# Mutating a minibinder against a carbon monoxide dehydrogenase subunit

The target is the small subunit of aerobic-type carbon monoxide dehydrogenase from Oxalobacteraceae.

Target sequence (possibly a single domain): MSMTIHPITMHINGKPVGPVPVPEGIMMIDFLHEYLDLTGSRLGCGQGVCRACVVILDKPDGTSEEVRSCITGAHFFEGKKVRTVEGHAQLNEKGEVVALSPIQQKFLEHYSFQCGYCTPGFVNAATVLLEKLKRQPVAKDRLDQAITDGLNDHICRCTGYVRYFEAVKEVALATPGLVKDGK

Starting binder: GKFKAKLLKAMEKQLKLNEQLKLVEDPIKKKEPRKAWEKVDFAMHQAMQALMDEAPDDEEAKKDLKKLAEELLKEHGEKLDKFNRIMLEMIRMN

Structure prediction before any mutation:
């Protein structure tokens, strides 16, 4: 068993993390859970299929993508900017929620936010999708397919998928610039 | 009702597992007890989902959920993992 230790440094939810000495080969989800006590990313299948473990990687070109933290090593994230589900709400110093992202607010209104097992992945997937739509708006008649493409790989073990879909659609339609008014 | 009791039982188990995990000095050795934590977390959220399914068209159920979230945050807020605390805060706000 290799005990080679290398420090990693990254930004998580807008804050610098590290240097943290961690073993080579540790998966990102284990780093988040056991070194940082950020347990919001849920380990589902552990094999990259269900996507409950997804985090957001913010790339230098201004785009973002989902990364499955259960099959991606923590050292892959050296020098990178990551968002986890814990970072979408704004908290005061007492830990109280003072502001929600639009998708969190809409998930709450649809009661989609009740299941914590799959919700972290869906919040992140919806966020990546909505940010993509801001850069590349779709015609209104293509919105359902865009949402399906962004969410469909996420496996919902709860009864919430329809509620997640409808919440994302409402946010997309209510957010200027995400959906074209095609004629 | 029965879903509230299941939620509370699962939460107490998770809080005990949180304390056990704090005693493990090597972060890598936390992975195995984390599996038990995850099973309890899933059961907790299934019970919460059942309570939430009653709420959309029932103002008394909404009121009961908000009261439950307030009680759990008051009693356990500092001991909850950050995501579960955020979810309770959101329910309390609603």
């Amino acid at each position: 068993m290799s005990m080679t230790i290398h420090p990693i440094t990254m930004h998580i939810n807008g804050k610098p993390v590290g240097p943290v000495p961690v073993p080579e080969g540790i998966m990102m989800i284990d780093f988040l859970h056991e070194y940082l006590d950020l347990t919001g990313s849920r380990l589902g299948c552990g094999q990259g299929v269900c996507r409950a473990c997804v985090v957001i990687l913010d790339k230098p070109d201004g785009t973002s993508e989902e990364v499955r933290s259960c099959i991606t090593g923590a050292h892959f994230f050296e020098g990178k900017k990551v968002r986890t589900v814990e970072g979408h709400a704004q908290l005061n110093e007492k830990g109280e929620v003072v502001a929600l992202s639009p998708i969190q607010q809409k998930f709450l209104e649809h009661y989609s936010f009740q299941c914590g097992y799959c919700t972290p992945g869906f919040v992140n997937a919806a966020t990546v999708l909505l940010e993509k739509l801001k850069r590349q708006p779709v015609a209104k008649d293509r919105l359902d397919q865009a949402i399906t493409d962004g969410l469909n790989d996420h496996i919902c073990r709860c009864t919430g998928y329809v509620r997640y879909f409808e919440a994302v659609k409402e946010v997309a339609l209510a957010t200027p610039g995400l959906v074209k008014d095609g004629k | 009702g029965k879903f509230k009791a299941k939620l509370l039982k699962a939460m107490e188990k998770q809080l005990k597992l949180n304390e056990q995990l704090k005693l493990v000095e090597d972060p890598i050795k936390k992975k195995e007890p984390r599996k038990a934590w995850e099973k309890v977390d899933f059961a907790m959220h299934q019970a919460m989902q059942a309570l939430m399914d009653e709420a959309p068209d029932d103002e008394e159920a909404k009121k009961d959920l908000k009261k439950l979230a307030e009680e759990l945050l008051k009693e356990h807020g500092e001991k909850l993992d950050k995501f579960n605390r955020i979810m309770l805060e959101m329910i309390r706000m609603n």

Every structure and binding effect described here is a computational prediction, not a measurement.

## 1. K30R and K31R

Together, K30R and K31R in binder helix 2 are predicted to stabilize the complex relative to the starting design. R30 still rests against target E34 and adds a hydrogen bond to its backbone, while R31 keeps the salt bridge to target D30. Arginine's longer reach and extra donors may explain the gain, though neither mutation is tested alone and binder H45 loses its hydrogen bond to the target's G116 backbone. This variant becomes the reference, the best design so far, on which new variants are built and judged.

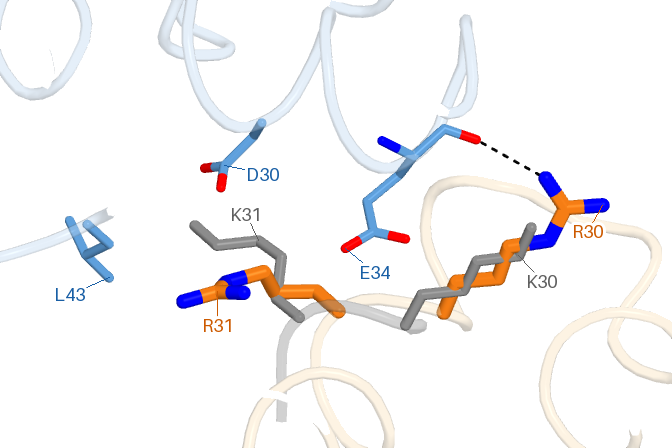
K30R and K31R near target D30, E34 and L43, with old side chains in gray, new ones in orange and target residues in blue. The close-ups each come from a single predicted structure, whose polar contacts are dashed; the description keeps to bonds found in a majority of the models.

## 2. L65M

L65M, in helix 3, is predicted to be harmful. The leucine only grazes target Y111, and the methionine finds no lasting partner. Elsewhere, binder D81 gains a salt bridge to target R42, but binder H45 loses its hydrogen bond to that arginine and binder D53 its salt bridge to target R163. The local contacts do not explain these shifts. The reference keeps L65.

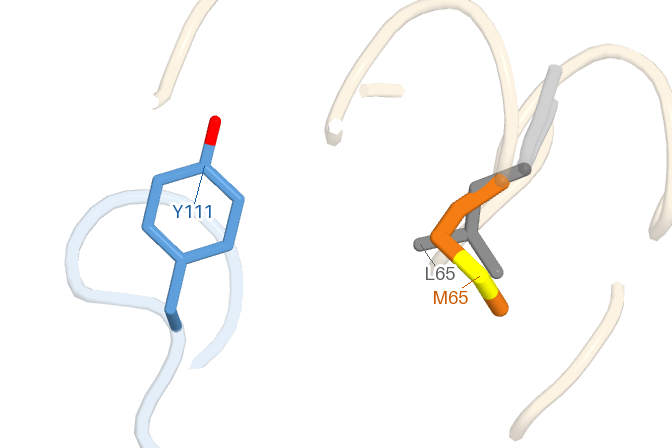
L65M shown with target Y111.

## 3. E38F

The helix 2 mutation E38F is computed to be favorable. Where the glutamate hardly reached target H33 and L43, the phenylalanine lies against target H33 and R42. An aromatic face probably suits the flat groups of histidine and arginine. Binder I28 also gains contact with target I26 and Y35, although binder H45 gives up its hydrogen bond to target R42. F38 joins the reference.

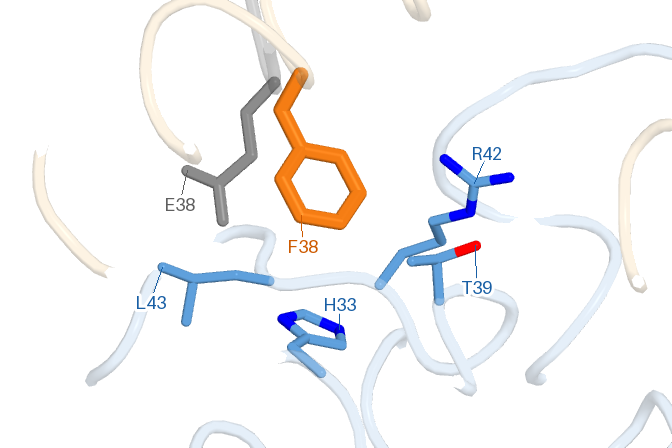
E38F among target H33, T39, R42 and L43.

## 4. P27L and N94H

Combining P27L with N94H is predicted to destabilize the complex severely. In the reference, P27 in helix 2 sits against target E34 and Y35, while the terminal N94 touches target L108 and hydrogen-bonds to target Y111. The variant cannot be placed reliably on the target, so there are no new contacts to show which mutation is responsible. Neither is kept.

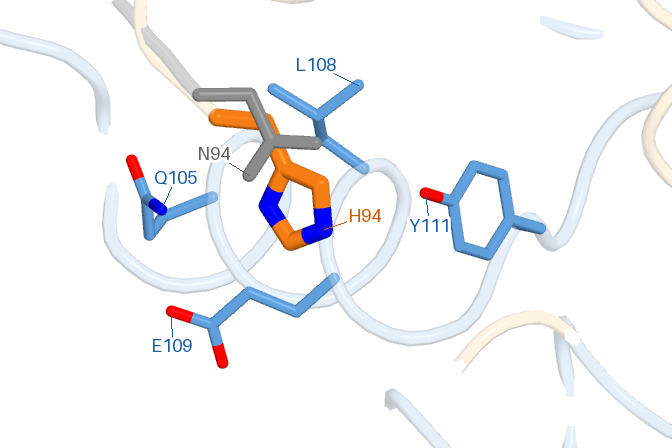
N94H with target Q105, L108, E109 and Y111.

## 5. R30K, M48F and M52L

R30K, M48F and M52L, all in helix 2, are computed to be strongly unfavorable as a set. K30 trades the backbone hydrogen bond at target E34 for a salt bridge to target D37. F48 loses the methionine's contact with target Q114, and L52 only brushes target Y111 and F113, where M52 lay against Y111 and Q114. Flexible methionines may follow this surface better than a ring or a branched chain, but the effects cannot be separated. The reference stands.

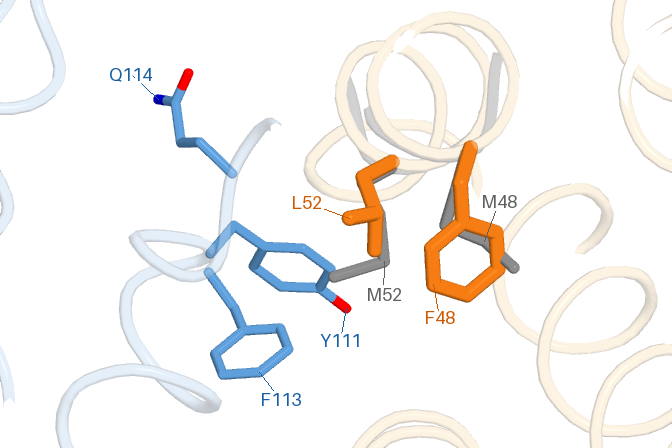
M48F and M52L near target Y111, F113 and Q114.

## 6. R30G, D53G and I86V

The variant carrying R30G, D53G and I86V is predicted to be very harmful, and its binding mode is uncertain. The glycines remove the side chains that bonded to the target's E34 backbone and paired with target R163, and they may also loosen helix 2. In helix 4, valine shortens a side chain that reached target E86, L91 and V97. Any of these could contribute, and all are dropped.

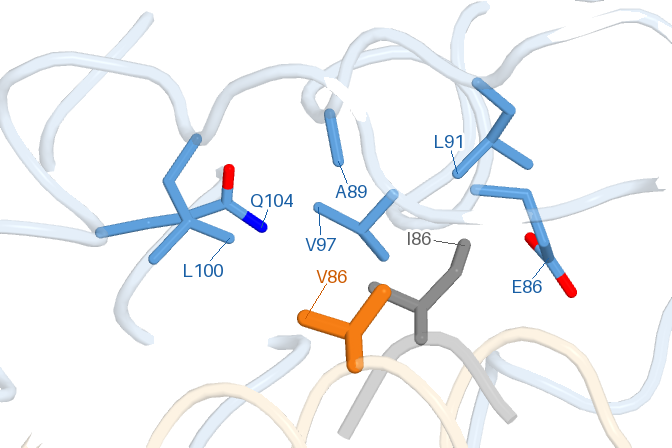
I86V with nearby target residues, including E86, L91 and V97.

## 7. P56V and M87F

P56V in helix 2 plus M87F in helix 4 is predicted to be harmless, with no clear gain. V56 touches target Y111 as the proline did, and position 87 shifts from target Q114 to F113, while binder A55 loses contact with Y111. Both sites seem to accept another nonpolar side chain. The reference is unchanged.

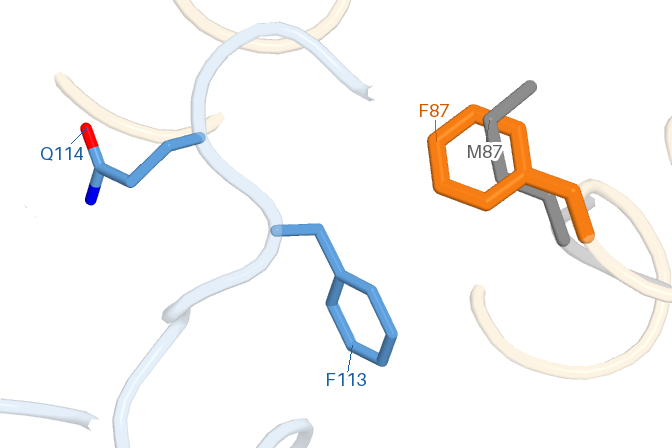
M87F beside target F113 and Q114.

## 8. A55I and D81H

Paired, A55I and D81H are computed to be highly unfavorable. In the reference, A55 in helix 2 meets target Y111, and the loop residue D81 hydrogen-bonds to target T39. Both replacements are bulkier, so crowding is plausible, but the variant yields no dependable model of the complex in which to check. Both are discarded.

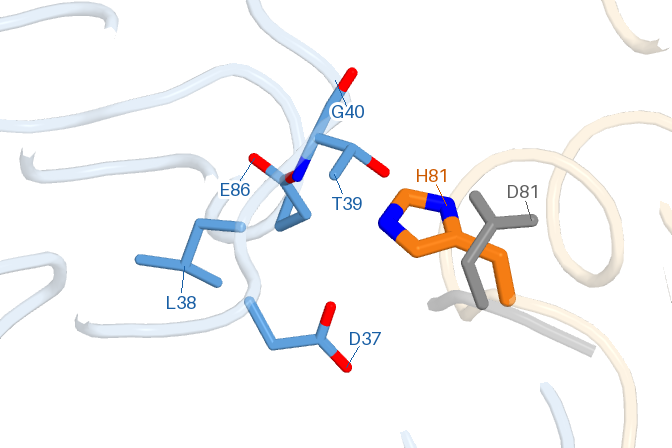
D81H with target D37, L38, T39, G40 and E86.

## 9. P27K, R34K and P56M

P27K, R34K and P56M, along helix 2, are predicted to destabilize the complex greatly, leaving the binder's position unresolved. The prolines had touched target E34 and Y35 at one end and Y111 at the other. R34 had formed salt bridges with target E34 and D37 while hydrogen-bonding to the target's H33 backbone. Lysine keeps the charge but may be unable to span those partners, although the proline mutations could matter as much. None is carried forward.

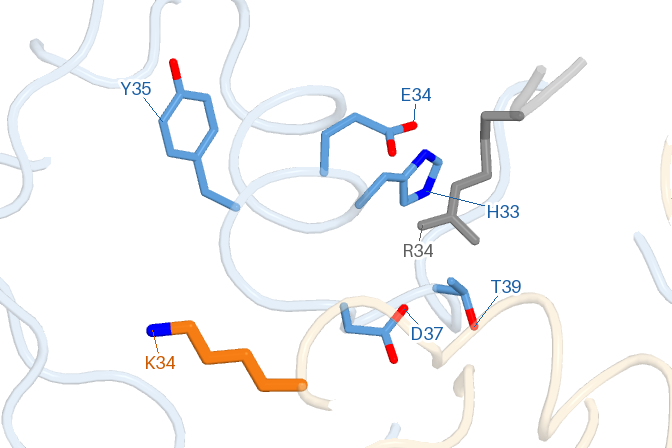
R34K, with the variant laid onto the earlier design's pose, near target H33, E34, Y35, D37 and T39.

## 10. W37L and N94D

Making W37L and N94D together is predicted to be very harmful. In helix 2, the smaller leucine fails to hold the tryptophan's contact with target T39. At the C-terminus, D94 stays against target L108 but loses the hydrogen bond to target Y111, perhaps because aspartate lacks the amide donor. The salt bridge from binder R34 to target D37 also disappears. The reference retains W37 and N94.

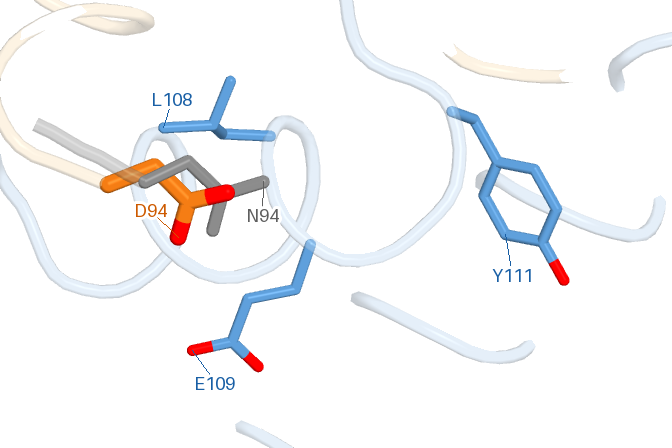
N94D near target L108, E109 and Y111.

## 11. R34N

On its own, R34N is computed to be strongly unfavorable. No trustworthy bound arrangement emerges, but a short, neutral asparagine cannot reproduce the arginine's salt bridges to target E34 and D37. With no other mutation involved, this suggests that R34 anchors helix 2 to the acidic patch. The arginine stays.

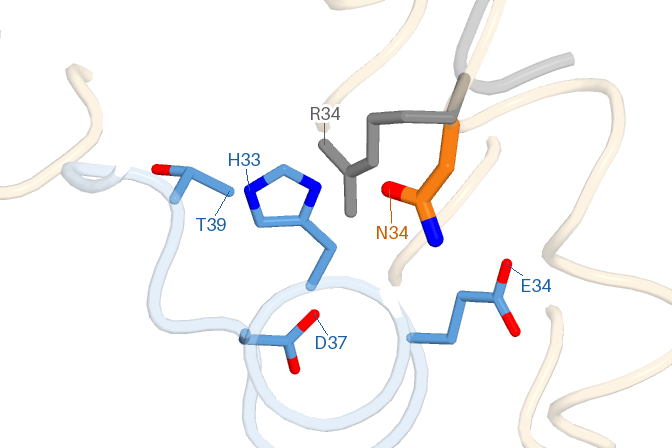
R34N with target H33, E34, D37 and T39.

## 12. F38L, M90F and I91T

F38L, M90F and I91T are jointly predicted to destabilize the complex severely. F38L removes the ring lying against target H33 and R42. In helix 4, M90 had nestled among target L100, Q104, L108 and F113, where a rigid phenylalanine might not fit, while I91 only skimmed the surface. The variant's placement is too uncertain to test these ideas, and the reference stands.

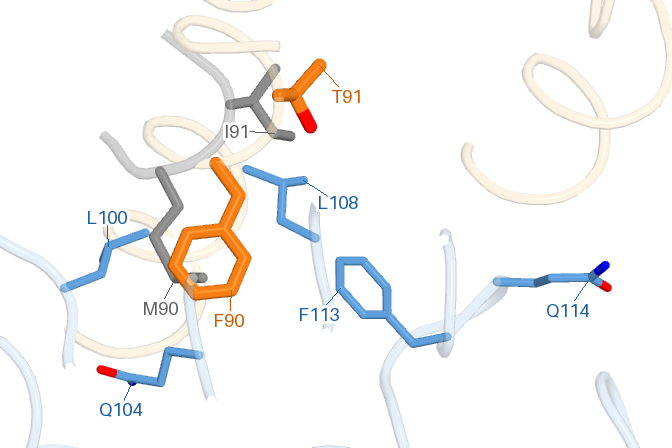
M90F and I91T with target L100, Q104, L108, F113 and Q114.

## 13. P56K, D81T and F83Y

The combination of P56K, D81T and F83Y is predicted to be helpful. K56 still touches target Y111, despite sitting near the positive charge of target R163. T81 preserves the loop's hydrogen bond to target T39, and Y83 in helix 4 occupies the same site among target G40, R42, V85, E86 and P120.

These contacts explain little, so the gain may be indirect: binder H45 recovers its hydrogen bond to target R42, and binder F42 and R85 meet target G116 and G95, respectively. No single mutation can take the credit, and all three enter the reference.

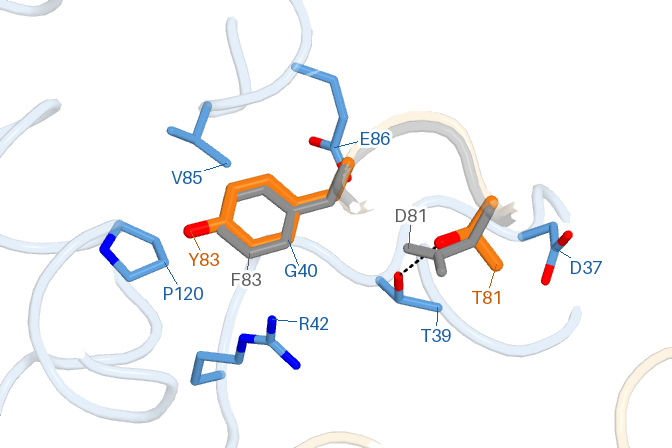
D81T and F83Y among target residues including T39, G40, R42, V85, E86 and P120.

## 14. M52G

M52G in helix 2 is computed to be roughly neutral. The methionine lay against target Y111 and F113, whereas glycine makes only faint contact with target Y111 and Q114. Binder M87 also loses touch with target F113. This packing apparently contributes little here, but removing it brings no gain, so M52 remains.

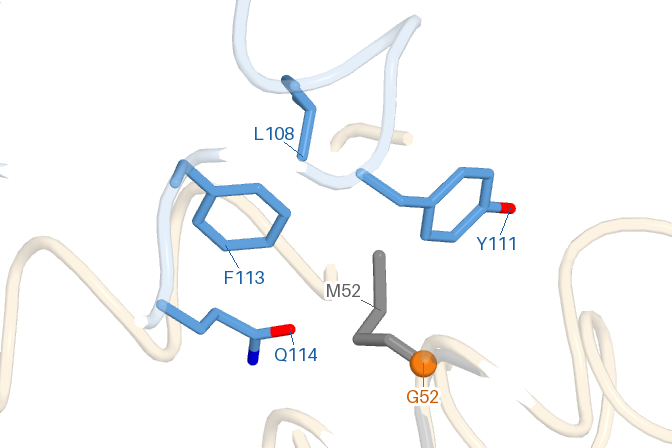
M52G near target L108, Y111, F113 and Q114.

## 15. P27K and R30H

P27K with R30H is predicted to destabilize the complex. K27 keeps contact with target E34 but not Y35, and H30 no longer engages the target, losing the hydrogen bond to the E34 backbone. Neighboring binder R31 also stops lying against target D30 and E34. Histidine may be too short, or proline may help seat this end of helix 2. Neither mutation is adopted.

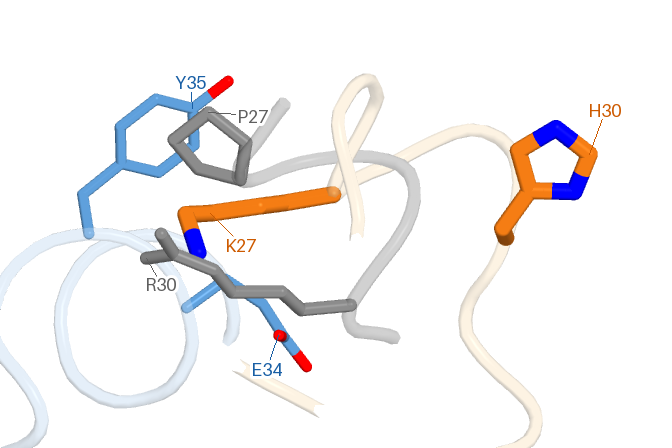
P27K and R30H beside target E34 and Y35.

## 16. F38Y and M90I

The pair F38Y and M90I is computed to be unfavorable. Y38 gains hydrogen bonds to target H33 and the S41 backbone, but loses the ring's contact with target T39 and R42. I90 reaches target L100 and L108 but misses Q104 and F113. Lost packing at either site may outweigh the new hydrogen bonds. The reference keeps F38 and M90.

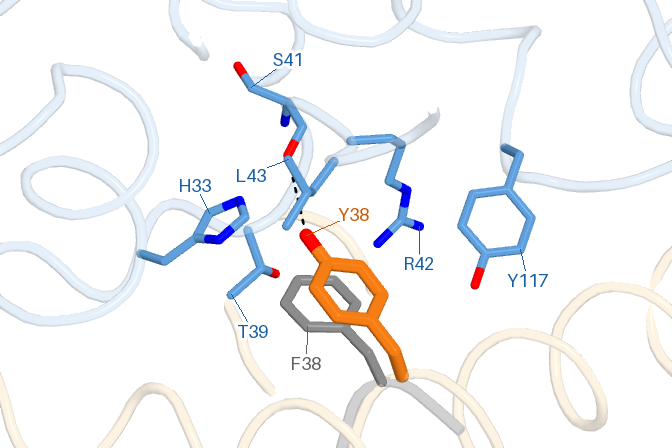
F38Y among target H33, T39, S41, R42, L43 and Y117.

## 17. I28Y

I28Y, early in helix 2, is predicted to be harmless but no improvement. The isoleucine touches target P23 and Y35, while the larger tyrosine spreads over target M1, M3, P23 and I26. Meanwhile, binder R30 loses its hydrogen bond to the target's E34 backbone, and binder R31 its salt bridge to target D30. The gains and losses plausibly cancel, and I28 stays.

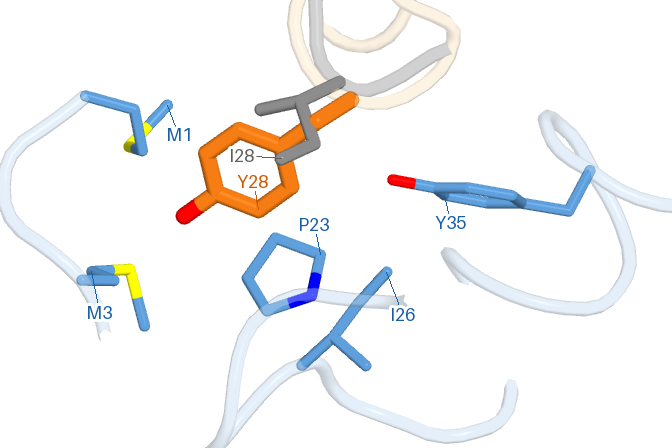
I28Y with target M1, M3, P23, I26 and Y35.

## 18. F38E, T81K and M90I

Together, F38E, T81K and M90I are predicted to be very harmful. Back as glutamate, position 38 scarcely meets the target. K81 exchanges the hydrogen bond to target T39 for a salt bridge to target D37, and I90 again falls short of target Q104 and F113. Binder P27 and I28 lose contacts too. Variant 3 suggests that removing F38 accounts for part of the damage. None of the three is kept.

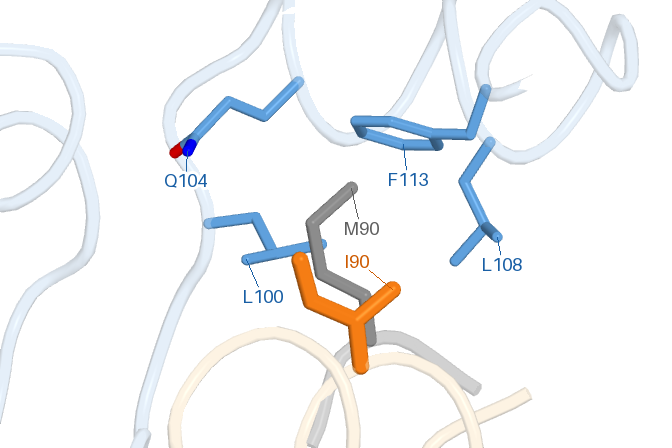
M90I with target L100, Q104, L108 and F113.

## The final design and what the target favors

The best design is variant 13, which carries K30R, K31R, E38F, P56K, D81T and F83Y. It is computed to be far more favorable than the start, and its interface is modelled with confidence.

Final binder: GKFKAKLLKAMEKQLKLNEQLKLVEDPIKRREPRKAWFKVDFAMHQAMQALMDEAKDDEEAKKDLKKLAEELLKEHGEKLTKYNRIMLEMIRMN

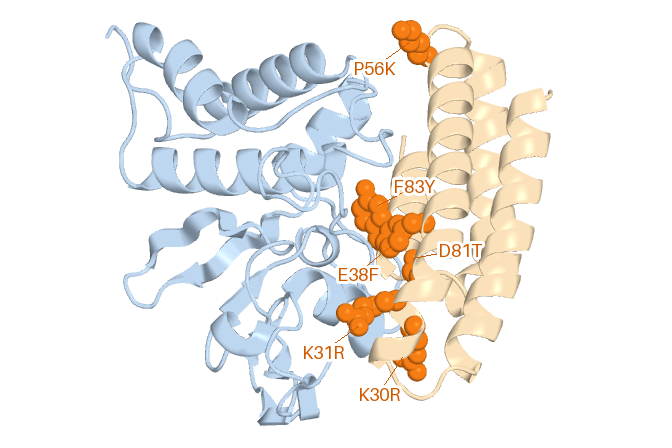
The whole final complex, with the target in pale blue, the binder in pale orange and side chains that differ from the start as orange spheres.

Along binder helix 2, the predictions favor arginines at 30, 31 and 34, facing the target's acidic D30, E34 and D37. The evidence is clearest for R34. Position 38 does best with phenylalanine against target H33 and R42, and binder D41 and H45 give that same arginine polar partners.

In the loop and helix 4, the favored designs have a small hydrogen-bonding residue at 81 for target T39 and an aromatic ring at 83 near target V85 and P120. They also keep I86 against target V97 and a long, flexible methionine at 90 among target L100, Q104, L108 and F113, although these positions were only changed in combinations.

Binder positions 28, 52, 56 and 87 appear more tolerant. The predictions argue against a short, neutral residue at 34, glutamate at 38 and methionine at 65, and less directly against replacing P27, W37 or N94. They also disfavor variants that gain a hydrogen bond or salt bridge while giving up established packing.